The target was Cmr5, a protein of type III-B CRISPR systems, here from Alphaproteobacteria. The site was a mostly helical surface, rich in charged side chains and bordered by a loop. Every structure and binding outcome below is a computed prediction, with no laboratory measurement behind it.

Target sequence: MSPRSLDQERARHALDQIRILEQRGTPGKYVSYVKALPAAILANGLGQALATELATQDAAHKKLVEQVTDWLRQAPSSPFSQCMTPKDLLESIFQSDQRAYVWAQAEAIAYIGWLKKLAVAFLDGPASENTKAAGDGG

Starting nanobody: EVQLVESGGGLVQTGDSLRLSCAASGSSLGSDLPAWFRQAPGKQRELVARVKEDGSANYADFAKVRFTISRDTAKQTVYLQMSSLRPEDTAVYYCAVKVDLEAYWGQGTQVTVSS

Co-folded model of the target and the binder:
């Protein structure tokens, strides 16, 4: 009868996402980008930070913005459940009132905190570090 | 081009069951991520159910017990099985598919639940 806490739900969603990357391959500098994203959100705000992630054609940035969008649209009591894509999310954030915007930013930071911790634990180990350091030239 | 056509909507009574279908073309339902949304008059469109990247289903709270999303990849069809319908389920139901960063939407099918 006791539901899981919101933080447990964030962690479970983040773990599922990290497990997919572990199984299917981690895009380039994904771990570096997930480590940097919380600070970018705090410095520039959620909307600008996500728009910056979308502006690149890099697979790692795309994956990260997709993961944040996926959580924000399905998080309990989310005002963004109508969103399907990161573009939908940005439009909704820019049109939202202050309460919804503050919720979205706080929620994104909390969720990305889990992505970061789990990415380091599962993707950034000694074997992962060797793979990351052995990148191909284009 | 991805095309989605919903069907199976209609007028039903409280407590009835209804199955919505969505015929998809130009999409691979084995790899592309289908979803159902609904929109009641005067309200925002909201998620009902979706298939996640790992293949499992995710449901809105109102749908968790009463609704089931499924797919038949041989028929390229997505289903929403709805049971124990209530008047508040009255809405236009939309099928959607996410392909990479793009969303494709059907035109919607009306479901009306009378008391």
């Amino acid at each position: 009868m006791s539901p899981r806490s919101l933080d447990q739900e964030r962690a479970r969603h983040a773990l599922d996402q990290i497990r997919i990357l572990e199984q299917r391959g981690t895009p380039g500098k994904y771990v570096s980008y997930v480590k940097a994203l919380p600070a970018a959100i705090l410095a520039n705000g959620l909307g600008q930070a996500l728009a910056t992630e979308l502006a690149t054609q890099d697979a790692a940035h795309k994956k990260l913005v997709e993961q944040v969008t996926d959580w924000l649209r399905q998080a309990p009591s989310s005002p963004f459940s109508q969103c399907m894509t990161p573009k939908d999310l940005l439009e909704s954030i820019f049109q939202s009132d202050q309460r919804a915007y503050v919720w979205a930013q706080a929620e994104a930071i909390a969720y990305i905190g889990w992505l970061k911790k789990l990415a380091v634990a599962f993707l950034d180990g000694p074997a992962s570090e060797n793979t990351k350091a052995a990148g191909d030239g284009g | 081009e991805v095309q989605l056509v919903e069907s199976g909507g209609g007028l039903v009574q409280t407590g009835d069951s209804l199955r919505l279908s969505c015929a998809a073309s130009g999409s691979s339902l084995g790899s592309d991520l289908p979803a159902w949304f609904r929109q009641a008059p005067g309200k925002q469109r909201e998620l009902v159910a979706r298939v996640k990247e790992d293949g499992s289903a995710n449901y809105a709270d109102f749908a968790k017990v009463r609704f089931t999303i499924s797919r038949d990849t041989a028929k390229q069809t997505v289903y929403l099985q709805m049971s124990s319908l209530r008047p508040e389920d009255t809405a236009v139901y939309y099928c959607a598919v996410k392909v990479d960063l793009e969303a494709y939407w059907g035109q919607g099918t009306q479901v009306t639940v009378s008391s």

Residues are numbered sequentially along each chain, without an antibody scheme. Initially, the binder's A35, F37, A96, A103 and W105 surrounded the target's loop residue M84, while CDR2 and CDR3 reached the helices. Each step made swaps in the parent, the best design up to that point.

## Step 1: K52P and E102Q

The binder's K52, in CDR2, grazed the target's Q74, and E102, in CDR3, formed a salt bridge with the target's K87. With K52P and E102Q, the predicted association deteriorated. No reliable pose emerged. Glutamine cannot keep the charge pairing and proline constrains a backbone, so either could have been responsible.

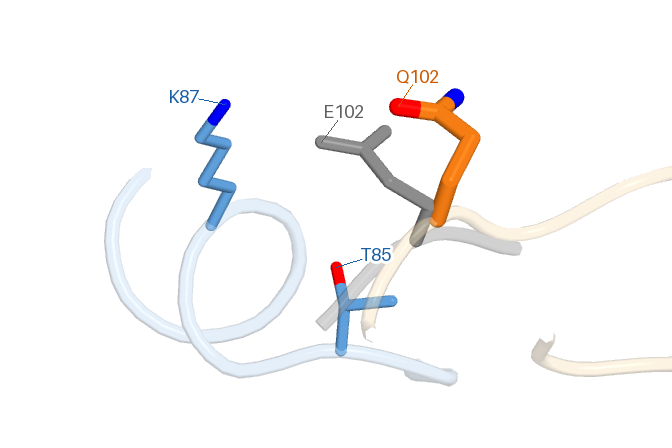
E102Q near the target's T85 and K87, overlaid on the parent's pose, with the old side chain gray, the new one orange and target residues blue. Each close-up shows one of several predicted models, with close polar atoms joined by dashes; the description keeps to bonds found in a majority of the models.

## Step 2: L101V and A103L

In CDR3, L101 lay against the target's K62, E66 and P86, and A103 against its M84. The computed verdict on L101V with A103L was weaker binding. The variant could not be placed confidently. Valine may have reached too little of its patch, or leucine may have crowded the methionine.

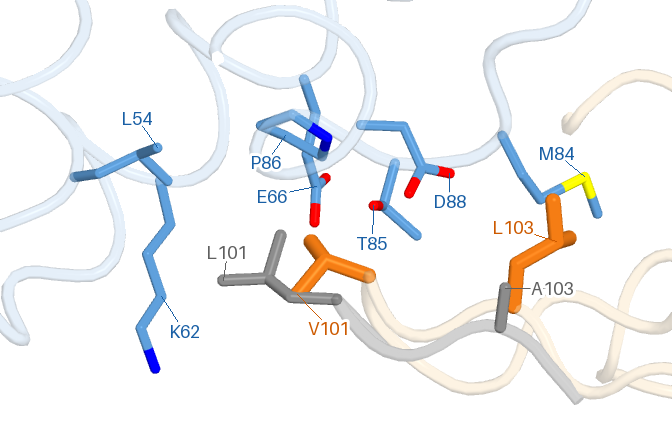
L101V and A103L overlaid on the parent's pose, near the target's K62, E66, M84 and P86.

## Step 3: L101T and A103H

The same positions, facing the target's K62, E66, P86 and M84, took more polar side chains. With L101T and A103H, the binder was predicted to bind less tightly. Its pose was uncertain. Threonine offers less greasy surface than leucine, and histidine needs more room than alanine, both plausible costs.

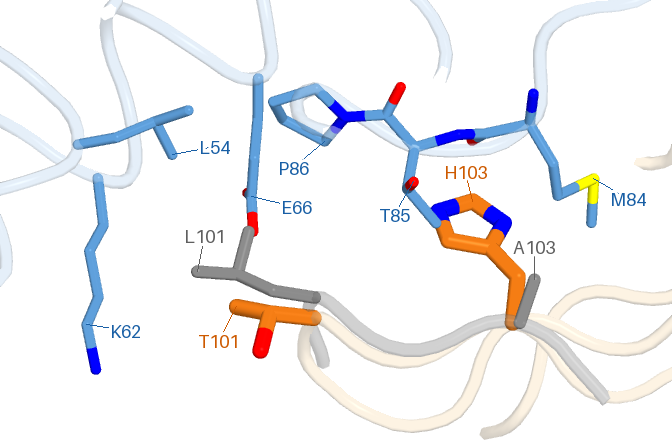
L101T and A103H overlaid on the parent's pose, beside the target's K62, E66, M84 and P86.

## Step 4: K52E and L101T

K52E reversed the charge beside the target's Q74, and L101T shortened the leucine resting on its K62, E66 and P86. This variant performed worse than the parent in the prediction, with no dependable pose. Lost leucine packing would fit the earlier results, though the charge reversal might also have mattered.

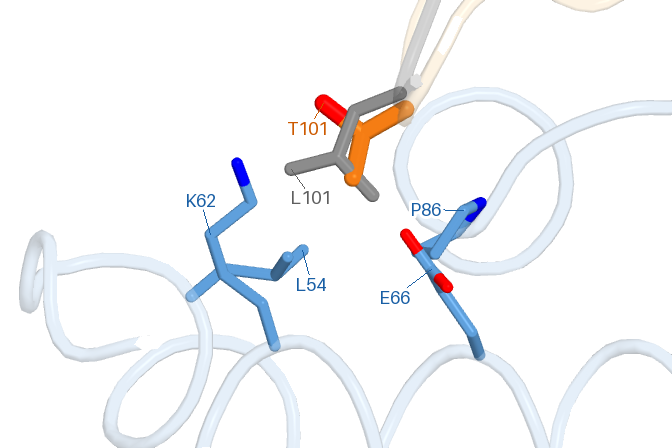
L101T with the target's L54, K62, E66 and P86.

## Step 5: N58D and A103P

CDR2's N58 only brushed the target's Q74, while A103 sat against its M84. With N58D and A103P, the modelled association weakened. The binder found no clear placement. Proline may have distorted the end of CDR3, or the added negative charge may have been unwelcome.

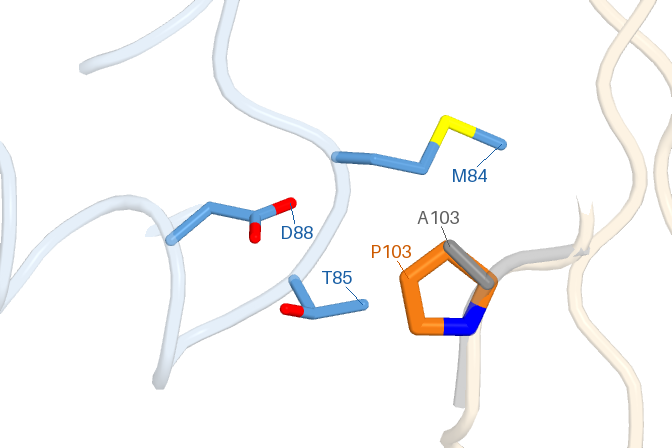
A103P overlaid on the parent's pose, near the target's M84, T85 and D88.

## Step 6: D100N and L101F

CDR3's D100 sat close to the like-charged target residue E66, and L101 touched K62, E66 and P86. For D100N with L101F, the predicted verdict was poorer binding. No trustworthy pose was available to explain it. Removing a repulsion might have been expected to help, but that effect could not be separated from adding the ring.

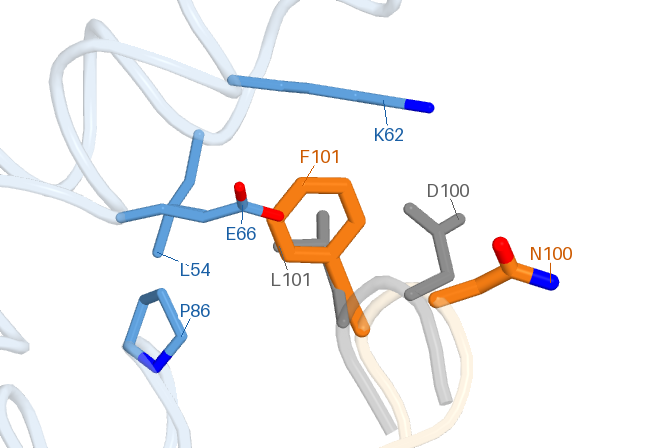
D100N and L101F overlaid on the parent's pose, by the target's L54, K62, E66 and P86.

## Step 7: G30I and K98Y

G30, in CDR1, had no lasting target contact, and K98, in CDR3, skimmed the target's E66 and M84. With G30I and K98Y, the binder was predicted to bind far more tightly, and this design became the parent.

Y98 hydrogen-bonded to the target's E66 and packed against E66, M84, T85 and P86. The binder's D100 also lost its unfavorable closeness to E66. Tyrosine probably suited this spot because its ring could cover the loop while its polar tip met the helix. I30 stayed off the target, though an indirect contribution remained possible.

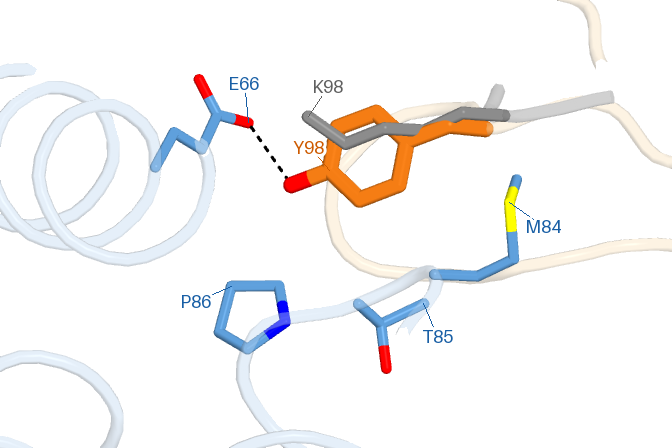
K98Y among the target's E66, M84, T85 and P86.

## Step 8: E53Y and L101D

In the new parent, CDR2's E53 touched the target's I20 and formed salt bridges with R24 and K63. L101 rested on the target's L54, K62, E66 and P86. The E53Y and L101D variant performed far worse than the parent in the model and had no convincing pose. It likely suffered from removing an acid between basic residues, adding one to a partly greasy patch beside E66, or both.

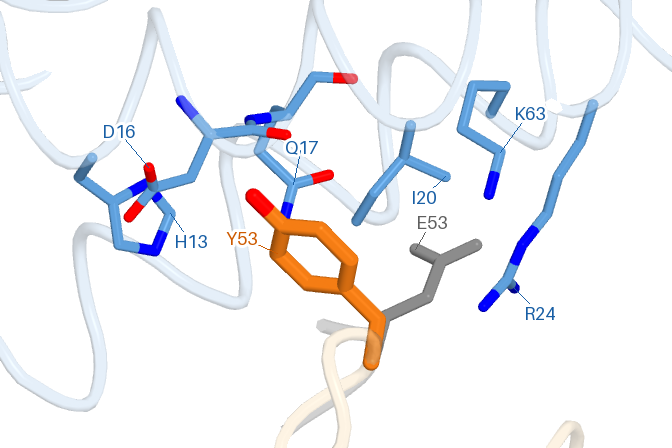
E53Y overlaid on the parent's pose, near the target's I20, R24 and K63.

## Step 9: A96T and Y98T

CDR3's A96 touched the target's M84, and Y98 spanned E66 and the loop from M84 to P86. With A96T and Y98T, the computed association deteriorated sharply. The pose became unreliable. Threonine keeps a hydroxyl but lacks tyrosine's reach and flat face, and a branched residue at 96 may also have crowded M84.

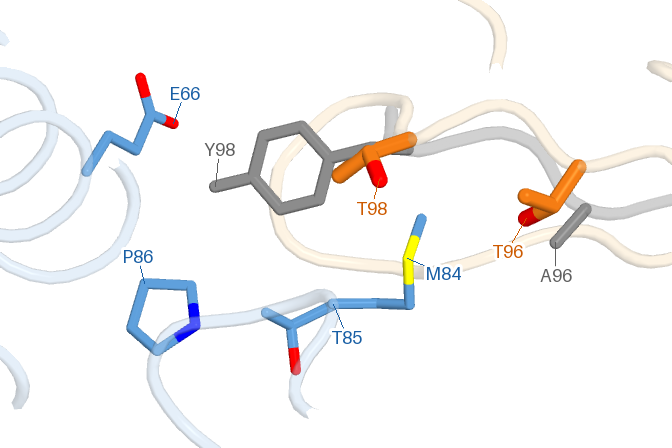
A96T and Y98T with the target's E66, M84, T85 and P86.

## Step 10: D32K and D54T

CDR1's D32 made no persistent target contact. CDR2's D54 touched the target's I20 but also lay near its acidic D16. The predicted verdict on D32K with D54T was improved binding, and both were carried forward.

T54 packed against the target's D16 in place of I20, without the charge conflict. That relief is the most direct explanation. K32 made no steady contact, but it also made the binder less negative and may have shared in the gain.

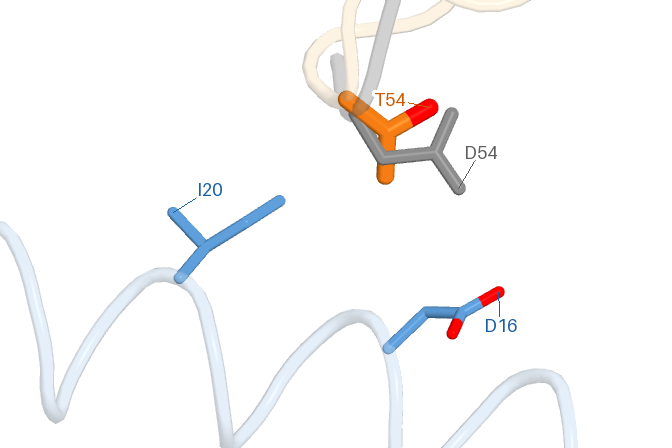
D54T beside the target's D16 and I20.

## Step 11: K52S and L101F

K52 still grazed the target's Q74, and L101 covered its L54, K62, E66 and P86. With K52S and L101F, the binder was expected to bind about as tightly as before, so the parent stayed.

F101 kept the leucine's contacts and added the target's V65, while S52 brushed D70 and Q74. The binder's R50 exchanged its bonds to D70 and Q74 for hydrogen bonds to the backbone of S81 and C83, and its E53 came near the like-charged E66. Gains and losses may have cancelled.

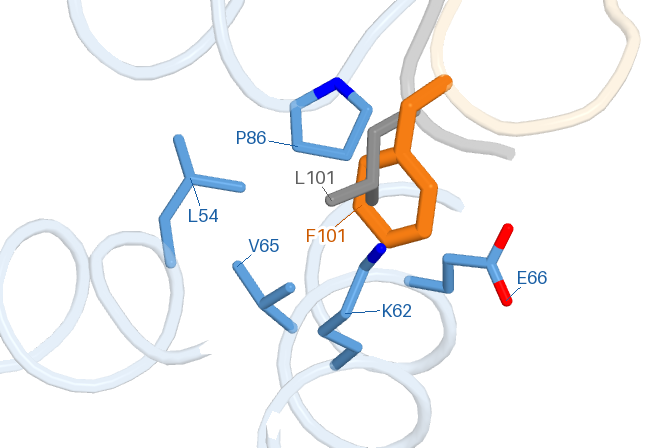
L101F against the target's L54, K62, V65, E66 and P86.

## Step 12: V99I and L101F

CDR3's V99 had no regular target contact, unlike L101 on the patch around the target's K62 and P86. The V99I and L101F variant performed on par with the parent in the prediction and was not kept. F101 again reached V65, and I99 gained no partner. The binder's A35 lost the target's M84 and its R50 lost Q74, perhaps offsetting the extra packing.

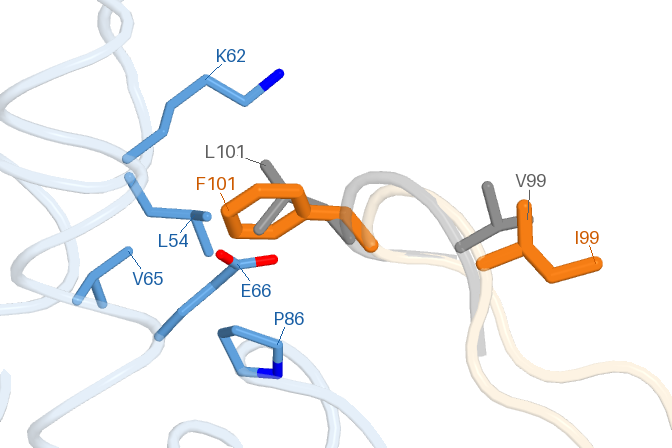
V99I and L101F with the target's L54, K62, V65, E66 and P86.

## Step 13: S31I and L101F

CDR1's S31 made no stable target contact, while L101 occupied its usual patch. With S31I and L101F, the modelled association held, leaving the parent in place. I31 stayed clear of the target and F101 added V65, but the binder lost R50's hydrogen bond to Q74 and a salt bridge the parent had between D100 and K62. Phenylalanine seemed tolerable in this parent, without a net benefit.

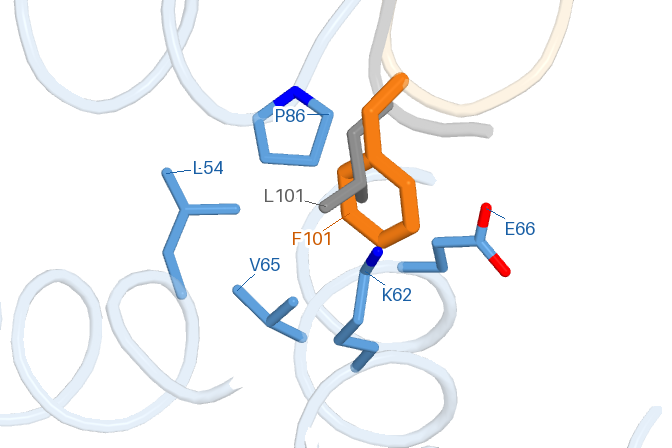
L101F near the target's L54, K62, V65, E66 and P86.

## Step 14: R50M and A96I

CDR2's R50 formed a salt bridge with the target's D70, hydrogen-bonded to Q74 and packed against R73 despite their shared charge. A96 touched the target's M84. For R50M with A96I, the computed verdict was much weaker binding, with no credible pose. Methionine cannot replace arginine's polar bonds, and isoleucine may have been too bulky beside M84.

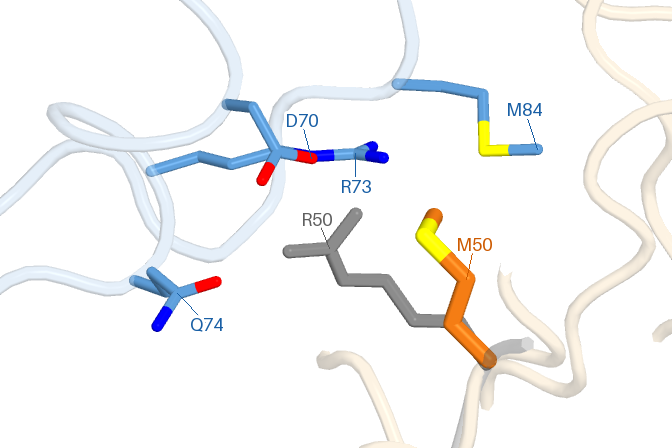
R50M overlaid on the parent's pose, near the target's D70, R73, Q74 and M84.

## Step 15: K52A and L101W

K52 lightly touched the target's Q74, and L101 packed on its L54, K62, E66 and P86. With K52A and L101W, the binder was predicted to bind far less tightly. A52 lost touch with the target, and W101 gained V65 but gave up E66. Tryptophan may have been too large to sit well, although these modest contact changes do not fully explain the drop.

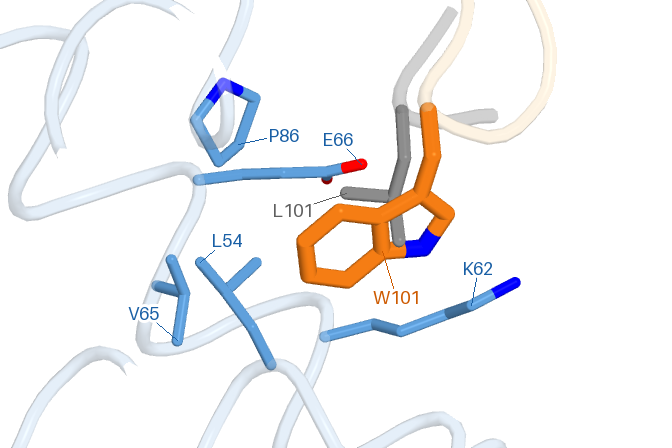
L101W with the target's L54, K62, V65, E66 and P86.

## Step 16: E53D and Y98L

E53 had salt bridges to the target's R24 and K63, a backbone hydrogen bond with R24 and packing against I20. Y98 hydrogen-bonded to the target's E66 and covered E66, T85 and P86. The E53D and Y98L variant fell far below the parent in predicted binding.

D53 kept I20 and the backbone bond but lost the salt bridges, suggesting that the right charge also needed the right length. L98 retained only T85. Either loss could have been costly.

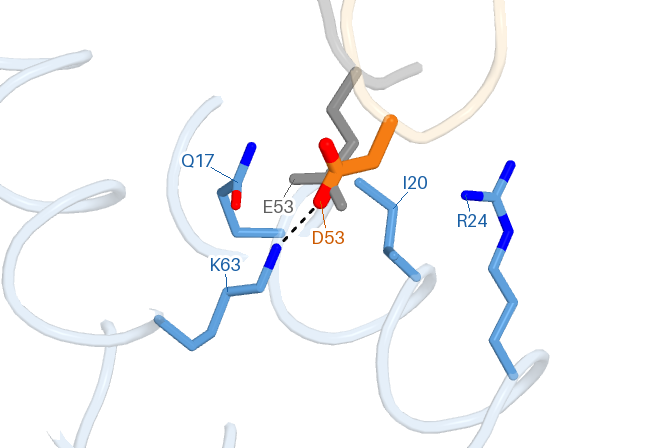
E53D near the target's Q17, I20, R24 and K63.

## Step 17: R50S and E53V

R50 engaged the target's D70, R73 and Q74, and E53 its I20, R24 and K63. With R50S and E53V, the predicted association deteriorated. S50 merely brushed R73, and V53 kept only the backbone bond with R24. The binder's framework made new contacts, F37 with C83, R45 with the backbone of Q82 and L47 with R73, but these apparently did not make up for the lost salt bridges.

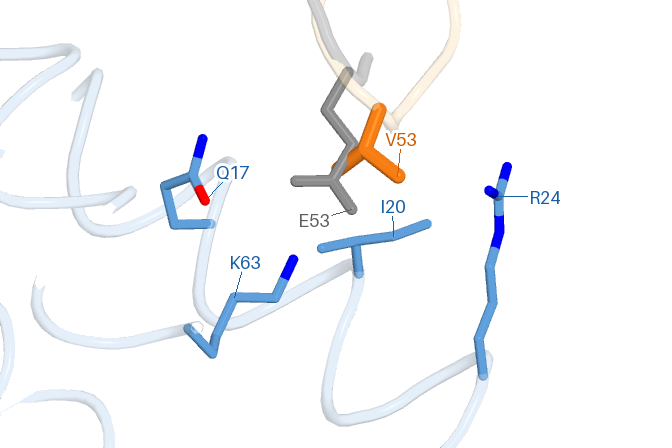
E53V beside the target's Q17, I20, R24 and K63.

## What the target wants

The best design came from step 10 and carried G30I, D32K, D54T and K98Y. Its predicted binding was far better than the starting nanobody's, with moderate confidence in the interface.

Final sequence: EVQLVESGGGLVQTGDSLRLSCAASGSSLISKLPAWFRQAPGKQRELVARVKETGSANYADFAKVRFTISRDTAKQTVYLQMSSLRPEDTAVYYCAVYVDLEAYWGQGTQVTVSS

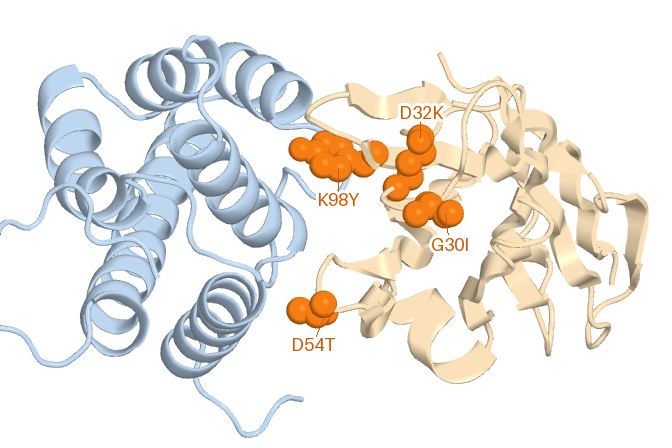
The final complex, with the target pale blue, the binder pale orange and side chains that differ from the start as orange spheres.

Since swaps came in pairs, preferences at single positions are inferences. The predictions favor a binder that cradles the target's M84 with small residues at 35, 96 and 103 and the aromatic F37 and W105. They favor tyrosine at 98, linking the target's E66 to T85 and P86, and leucine at 101, where phenylalanine was tolerated in the final parent.

Around that core, they favor matched charges: the binder's R50 with the target's D70, the long E53 with R24 and K63, D100 with K62, and E102 with K87. Neutral threonine at binder position 54 appears to suit the target's D16 better than an acid. The predictions argue against enlarging 96 or 103, shrinking 98, putting short, polar or very large residues at 101, and giving up the salt bridges at 50 and 53.